The target was a YegP family protein from Ruminococcus flavefaciens.

Target sequence: MPLYYFTINNTNGTFNIVLKKNNCEVIARSEDKIRGDINTVKEDINEVASSKSKERFEIYTDKSGNYRFRLKRGNGEVLLVSEPFANRGVLEEVIDEIVSTVPDVYVIRRKEDGSVFTEEYQRFFPV

Starting binder sequence: EKSVYQLIVELLNELFKKDKNITFEEALKEFQKKYPDLTKDKSRLKKISKLFYILWNEVREANQ

A model of the two together, with the target as the first chain:
Amino acid sequence: MPLYYFTINNTNGTFNIVLKKNNCEVIARSEDKIRGDINTVKEDINEVASSKSKERFEIYTDKSGNYRFRLKRGNGEVLLVSEPFANRGVLEEVIDEIVSTVPDVYVIRRKEDGSVFTEEYQRFFPV
Amino acid sequence: EKSVYQLIVELLNELFKKDKNITFEEALKEFQKKYPDLTKDKSRLKKISKLFYILWNEVREANQ
């Protein structure tokens, strides 16, 4: 079981993306709805999830003095912004864990009847 | 043939339609009752329970 997972939440052709720990704690989320083809978004997330590279993570200090990271798409656009961290070292450890553990990716869709289904894009579980 | 994750999501959708406040523990018990062959082995149940928790949380959020 990986330590982290992404959800890609599709709402009428726009997307909301969330990165969570496997205890369901939110680590990062998209600030605005992301437009575009879902397959392109899935490719960007899959590239991050599988790359073992920190190159798309940018650490900064927010105006309250907390540390955050931005996660960028291949085209340089900001995909996610992390929740605030008081300790830079803790944030750096989270980034290291994300890139080393190959997160799962789920696509969340809502059908017209209100029911939910997921597409699992998993890397690790034979269940 | 349906995967374990598909079986979990289908059951969760049914359970949340009946009870929007269903807990993880209640929902997992329903899954164990419906699919005893998948859950009788303790090691497999542990792996399934972790996936079940993630999917329970995601379906719960989608129903808010």

All structures and binding outcomes described here were computed predictions, not experimental measurements.

## Design 1: K50R/L51I

In predicted binding, K50R/L51I made the binder inferior to the starting design. Binder Lys50 had rested against target Met1 and Asn22, whereas arginine kept only Met1. Position 51 merely grazed the target with either side chain. Other contacts came and went, and the setback could not be assigned to either mutation.

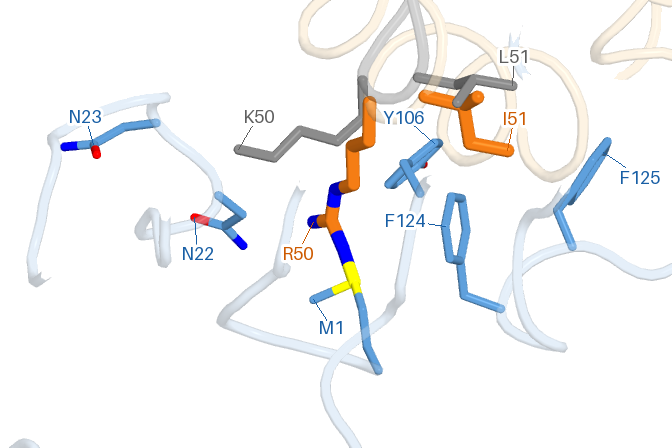
K50R/L51I, with old side chains in gray, new ones in orange and target residues, including Met1, Asn22 and Tyr106, in blue. In every panel, a dashed line is a polar contact in that particular model; the text goes by what most predictions agree on, which may be fewer bonds.

## Design 2: E58L

The mutation E58L gave what was predicted to be a worse binder than the starting design. Binder Glu58 had formed a hydrogen bond with target Tyr5 and a salt bridge with target Lys20. Leucine can make neither, which may explain why the binder could no longer be placed reliably.

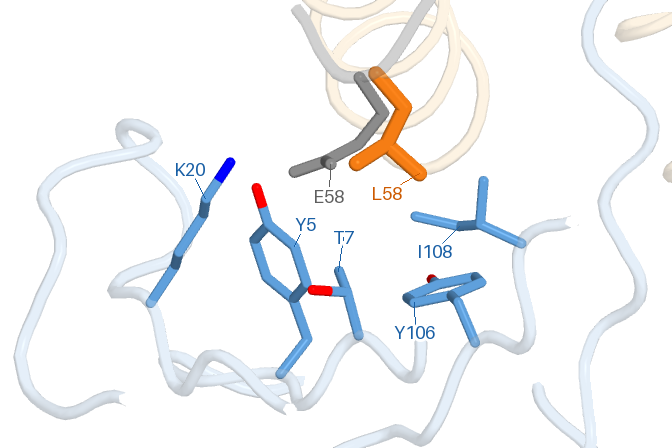
E58L beside target Tyr5, Thr7 and Lys20.

## Design 3: N13S/E58W

Judged against the starting design, the modelled hold of N13S/E58W was far looser. No dependable binding arrangement emerged. Tryptophan put a bulky, uncharged ring in place of the glutamate, while serine shortened a side chain that had hydrogen-bonded to the backbone of target Val116. Either change could have contributed.

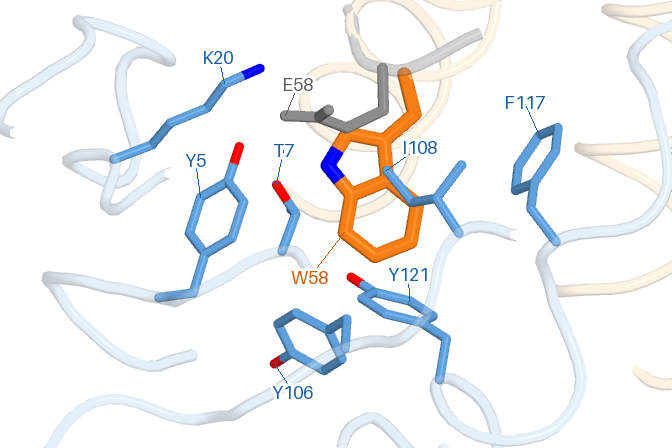
E58W with target Tyr5, Lys20, Tyr106 and Ile108.

## Design 4: V9F/E58M

V9F/E58M was predicted to reduce binding relative to the starting design. Binder Phe9 lay against target Val116, Phe117 and Thr118, a stretch that valine had only brushed. Binder Met58 met target Tyr5 and Tyr106 but lacked the glutamate's hydrogen bond and salt bridge. The added nonpolar contact apparently did not make up for them.

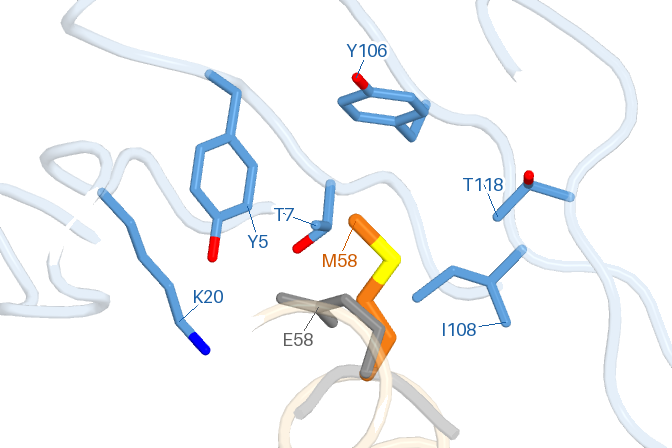
E58M among target Tyr5, Lys20 and Tyr106.

## Design 5: L55K/E58I

With L55K/E58I, computed target engagement fell below that of the starting design. Binder Lys55 stayed against target Tyr106 and added a hydrogen bond to Thr118 and a salt bridge to Glu120. Binder Ile58 nestled against target Thr7, Tyr106 and Ile108, but losing the polar links to Tyr5 and Lys20 plausibly outweighed these gains.

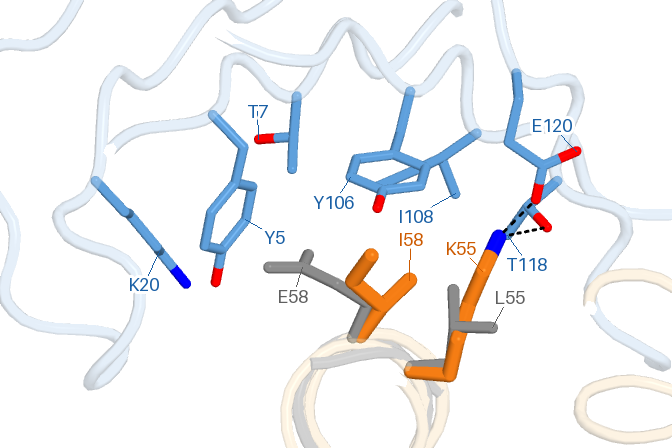
L55K/E58I with target Lys20, Tyr106, Ile108, Thr118 and Glu120.

## Design 6: I54D

As a binder, the I54D variant was expected to be far inferior to the starting design. Binder Ile54 had packed against target Tyr5 and Asn22, and with aspartate the binder's placement became uncertain. Pressing a carboxylate against an aromatic ring would strip away its water with little compensation, a likely reason for the loss.

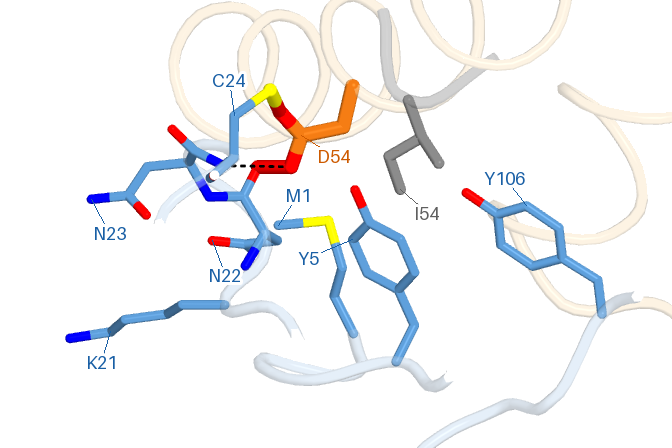
I54D near target Met1, Tyr5 and Asn22.

## Design 7: I54V/N57H

I54V/N57H gave a better predicted binder than the starting design, and both mutations were carried forward. Binder Val54 kept target Tyr5 and Asn22 and added Met1, while binder His57 lay against target Cys24, as asparagine had. On the binder's first helix, its own Tyr5 gained hydrogen bonds to the backbone of target Thr118 and Glu119, suggesting a better fit across the interface.

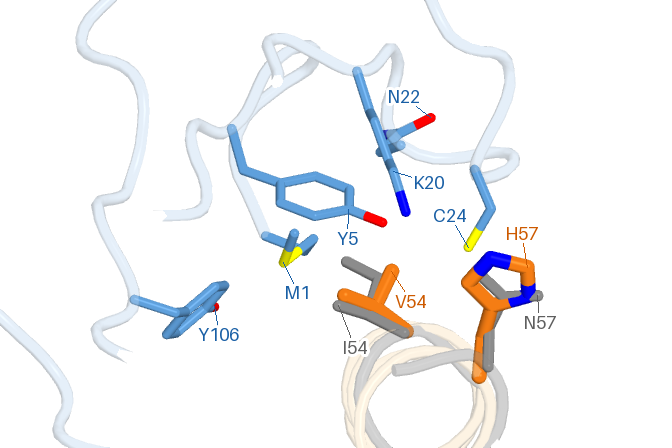
I54V/N57H with target Met1, Tyr5, Asn22 and Cys24.

## Design 8: H57N

Compared with the best design so far, the reversion H57N had a looser predicted hold. Either residue touched target Cys24, so the local contact did not explain the difference. The binder shifted, however, and its Tyr5 lost packing with target Tyr106 and hydrogen bonding to Thr118. This lone change indicated that His57 mattered alongside Val54, perhaps by helping to orient the binder.

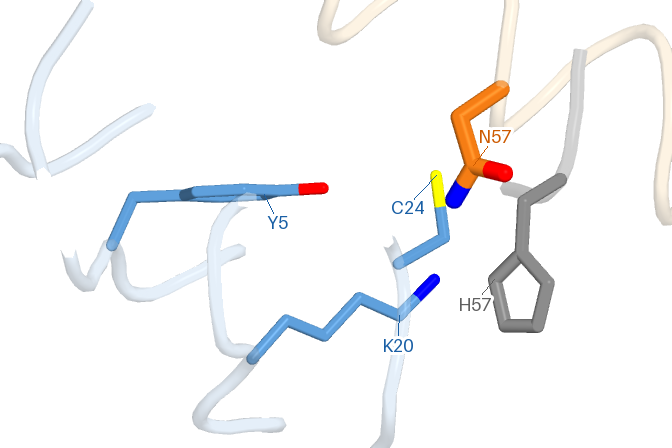
H57N beside target Tyr5, Lys20 and Cys24.

## Design 9: N13L/Q64W

The prediction for N13L/Q64W was greatly reduced binding relative to the best design so far. Binder Leu13 could not reproduce the asparagine's hydrogen bond to the backbone of target Val116, and binder Trp64 found no stable partner. The binder also moved, loosening its Tyr5 from target Thr118. The mutations' separate effects were unknown.

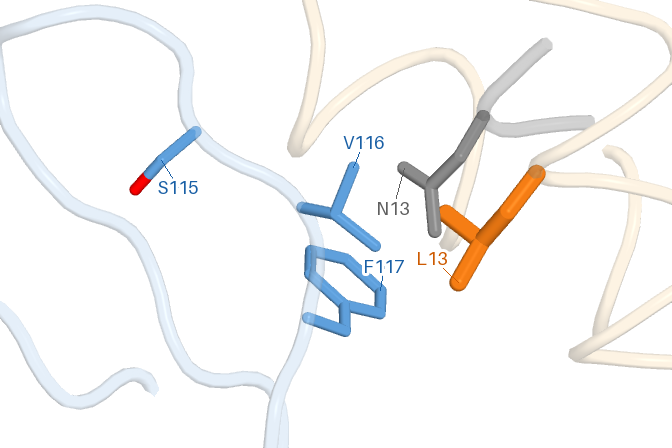
N13L next to target Ser115, Val116 and Phe117.

## Design 10: L51P/Y53H

L51P/Y53H lowered modelled engagement relative to the best design so far. Binder Pro51 settled against target Tyr106, and binder residue 53 exchanged target Cys24 for Met1. As the binder repositioned, its Tyr5 again lost target Thr118. Proline lacks the backbone amide hydrogen that helices rely on and may have distorted the fourth helix.

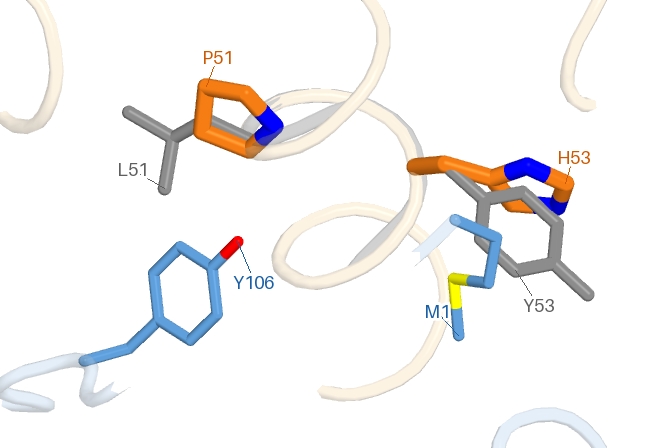
L51P/Y53H near target Met1 and Tyr106, with the old binder laid onto the new pose.

## Design 11: E58N/A62H

In expected binding, E58N/A62H was inferior to the best design so far. Binder Asn58 hydrogen-bonded to target Tyr5 and Lys20 but, being neutral, formed no salt bridge. Binder His62 added a hydrogen bond to target Asn9 and packing against Ile108. These additions seemingly could not replace the charge at position 58.

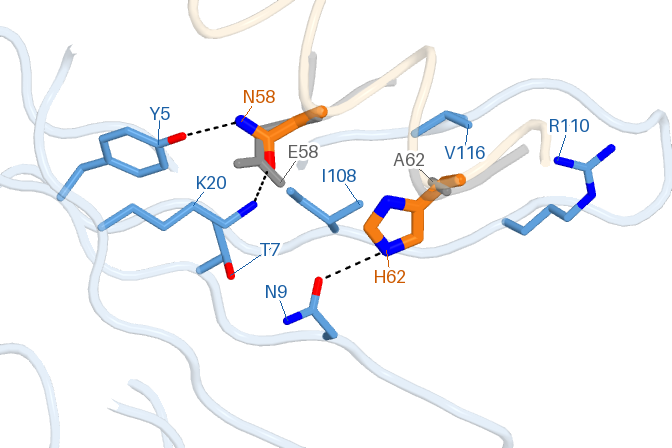
E58N/A62H with target Tyr5, Asn9, Lys20 and Ile108.

## Design 12: Y5H/K50G

Y5H/K50G was computed to be a better binder than the best design so far, and both mutations were kept. Binder Tyr5 had lain against target Tyr106, whereas His5 hydrogen-bonded to it and to the backbone of target Phe117 and Glu119. Binder Gly50 gave up the lysine's contact with target Asn22.

The binder shifted so that its Gln6 met target Thr118 and its Val9 met target Val116 and Thr118, while its Asn13 let go. This reseating of the first helix may have supplied the gain, although neither mutation was tested alone.

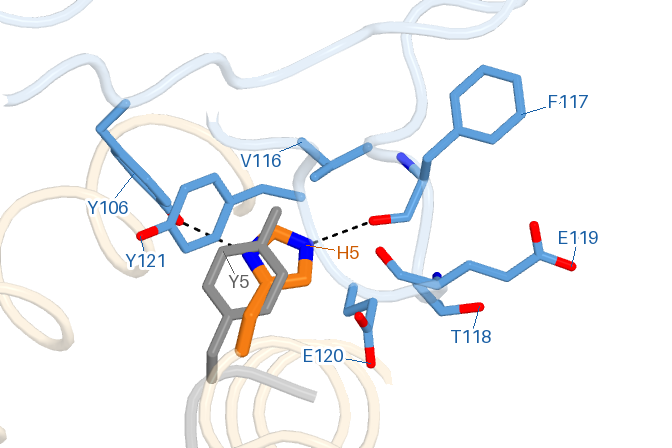
Y5H with target Tyr106, Phe117, Thr118 and Glu119.

## Design 13: Q6R/V54I

The predicted hold of Q6R/V54I was about as firm as that of the best design so far, and the pair was not adopted. Binder Arg6 added a hydrogen bond to target Thr118 and a salt bridge to Glu119, while binder Ile54 lost target Met1. The effects may have cancelled, or both may have been small.

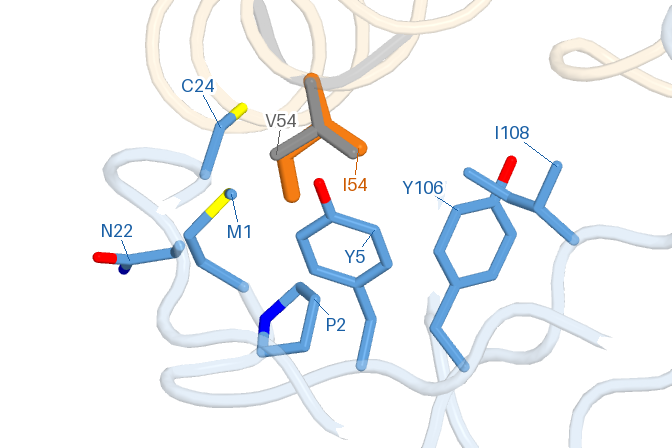
V54I beside target Met1, Tyr5 and Asn22.

## Design 14: V9A/Y53F

V9A/Y53F was predicted to weaken binding relative to the best design so far. Binder Phe53 preserved the tyrosine's packing against target Asn23 and Cys24. Binder Ala9, however, lost target Val116 and only skimmed Thr118, and binder His5 changed hydrogen-bond partners. The smaller side chain at position 9 was the likelier cause, though it was not isolated.

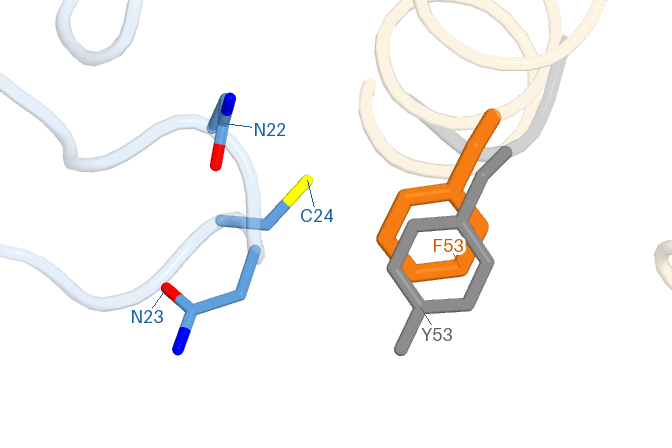
Y53F near target Asn22, Asn23 and Cys24.

## Design 15: V9W/N13S

With V9W/N13S, computed engagement dropped far below that of the best design so far. The complex could not be modelled with confidence. Because binder Asn13 no longer had a steady partner, a reasonable inference was that tryptophan was too large for the place binder Val9 had occupied against target Val116 and Thr118.

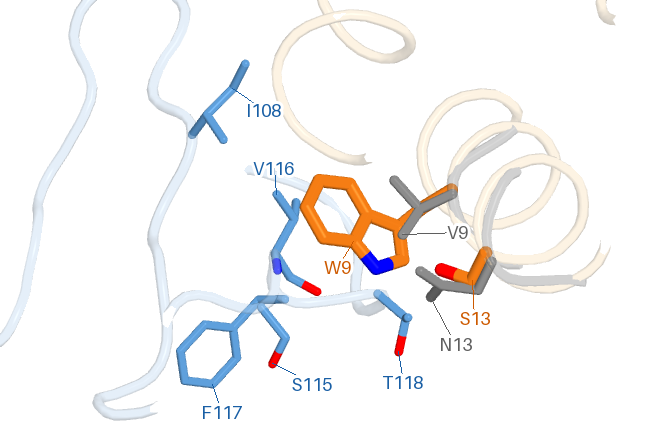
V9W/N13S laid onto the earlier design's pose, beside target Val116, Phe117 and Thr118.

## Design 16: V54Y/L55I

In modelled binding, V54Y/L55I was inferior to the best design so far. Binder Tyr54 retained the valine's partners and added a hydrogen bond to the backbone of target Pro2, while binder residue 55 traded target Ile108 for Tyr106. The contacts offered no clear explanation for the decline.

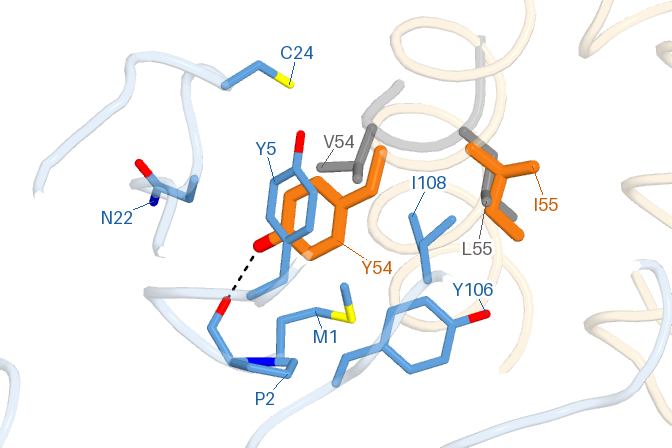
V54Y/L55I with target Pro2, Tyr5, Tyr106 and Ile108.

## Design 17: L51I

L51I yielded a better predicted binder than the best design so far and was retained. Binder Leu51 had leaned on target Tyr106, whereas isoleucine reached Met1, Phe125 and Val127. Its different branching presumably suited this nonpolar patch, formed by the ends of the target chain. The same mutation had been part of the unfavorable Design 1, but there it came with K50R and preceded the binder's shift.

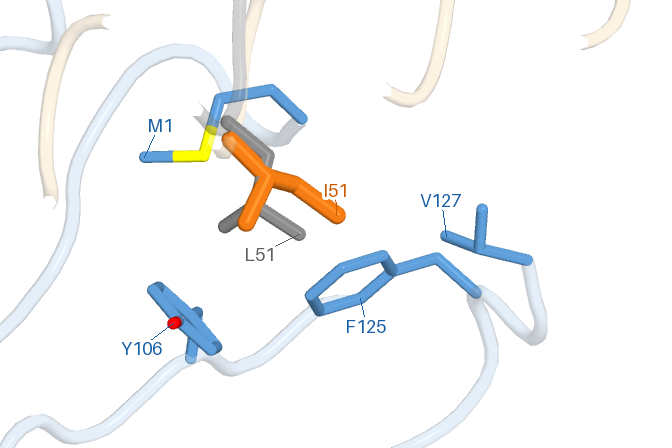
L51I among target Met1, Tyr106, Phe125 and Val127.

## Design 18: E58N

Judged against the best design so far, E58N had a far looser predicted hold. Binder Glu58 by now formed salt bridges with target Lys20 and Arg110. Asparagine hydrogen-bonded to target Tyr5 and Lys20 and still touched Ile108, so the missing charge was the likeliest cause. A new salt bridge from binder Glu61 to target Lys20 did not compensate.

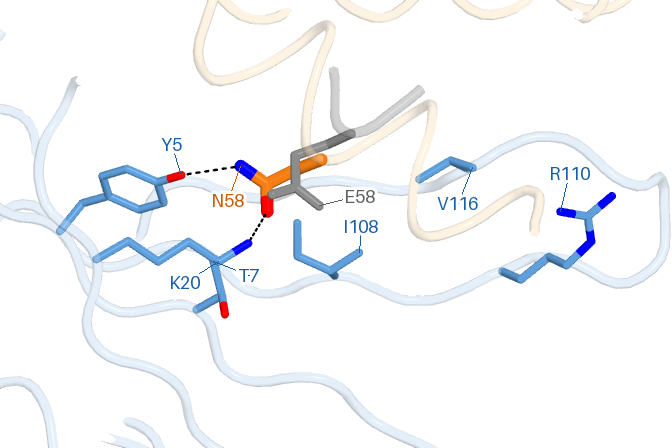
E58N with target Tyr5, Lys20, Ile108 and Arg110.

## The final design

The best design overall was Design 17, which carried Y5H/K50G/L51I/I54V/N57H and was predicted to bind far better than the starting design.

Final binder sequence: EKSVHQLIVELLNELFKKDKNITFEEALKEFQKKYPDLTKDKSRLKKISGIFYVLWHEVREANQ

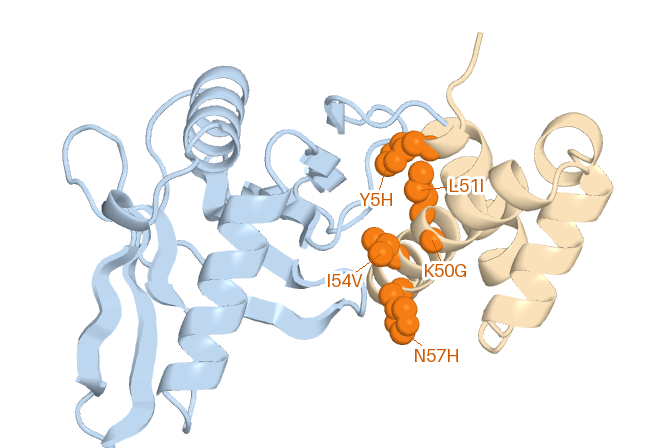
The whole final complex, with the target in pale blue, the binder in pale orange and side chains that differ from the start as orange spheres.

## What the predictions favored

The clearest preference was for glutamate at binder position 58, pairing with target Lys20 and Arg110 and hydrogen-bonding to target Tyr5. Every design that replaced it fared worse. Along the same helix, the predictions favored isoleucine at 51 against target Met1, Phe125 and Val127, a compact nonpolar residue at 54 against target Tyr5 and Asn22, and histidine over asparagine at 57 beside target Cys24.

On the binder's first helix, the favored arrangement had His5 hydrogen-bonding to target Tyr106 and the Phe117 backbone, with a medium-sized valine at position 9 against target Val116 and Thr118. Binder position 50 needed no side chain in this arrangement.

The predictions argued most directly against removing the charge at binder position 58 or placing aspartate at 54. Paired mutations also cautioned, less conclusively, against proline at 51, tyrosine at 54, and either alanine or a large aromatic residue at 9.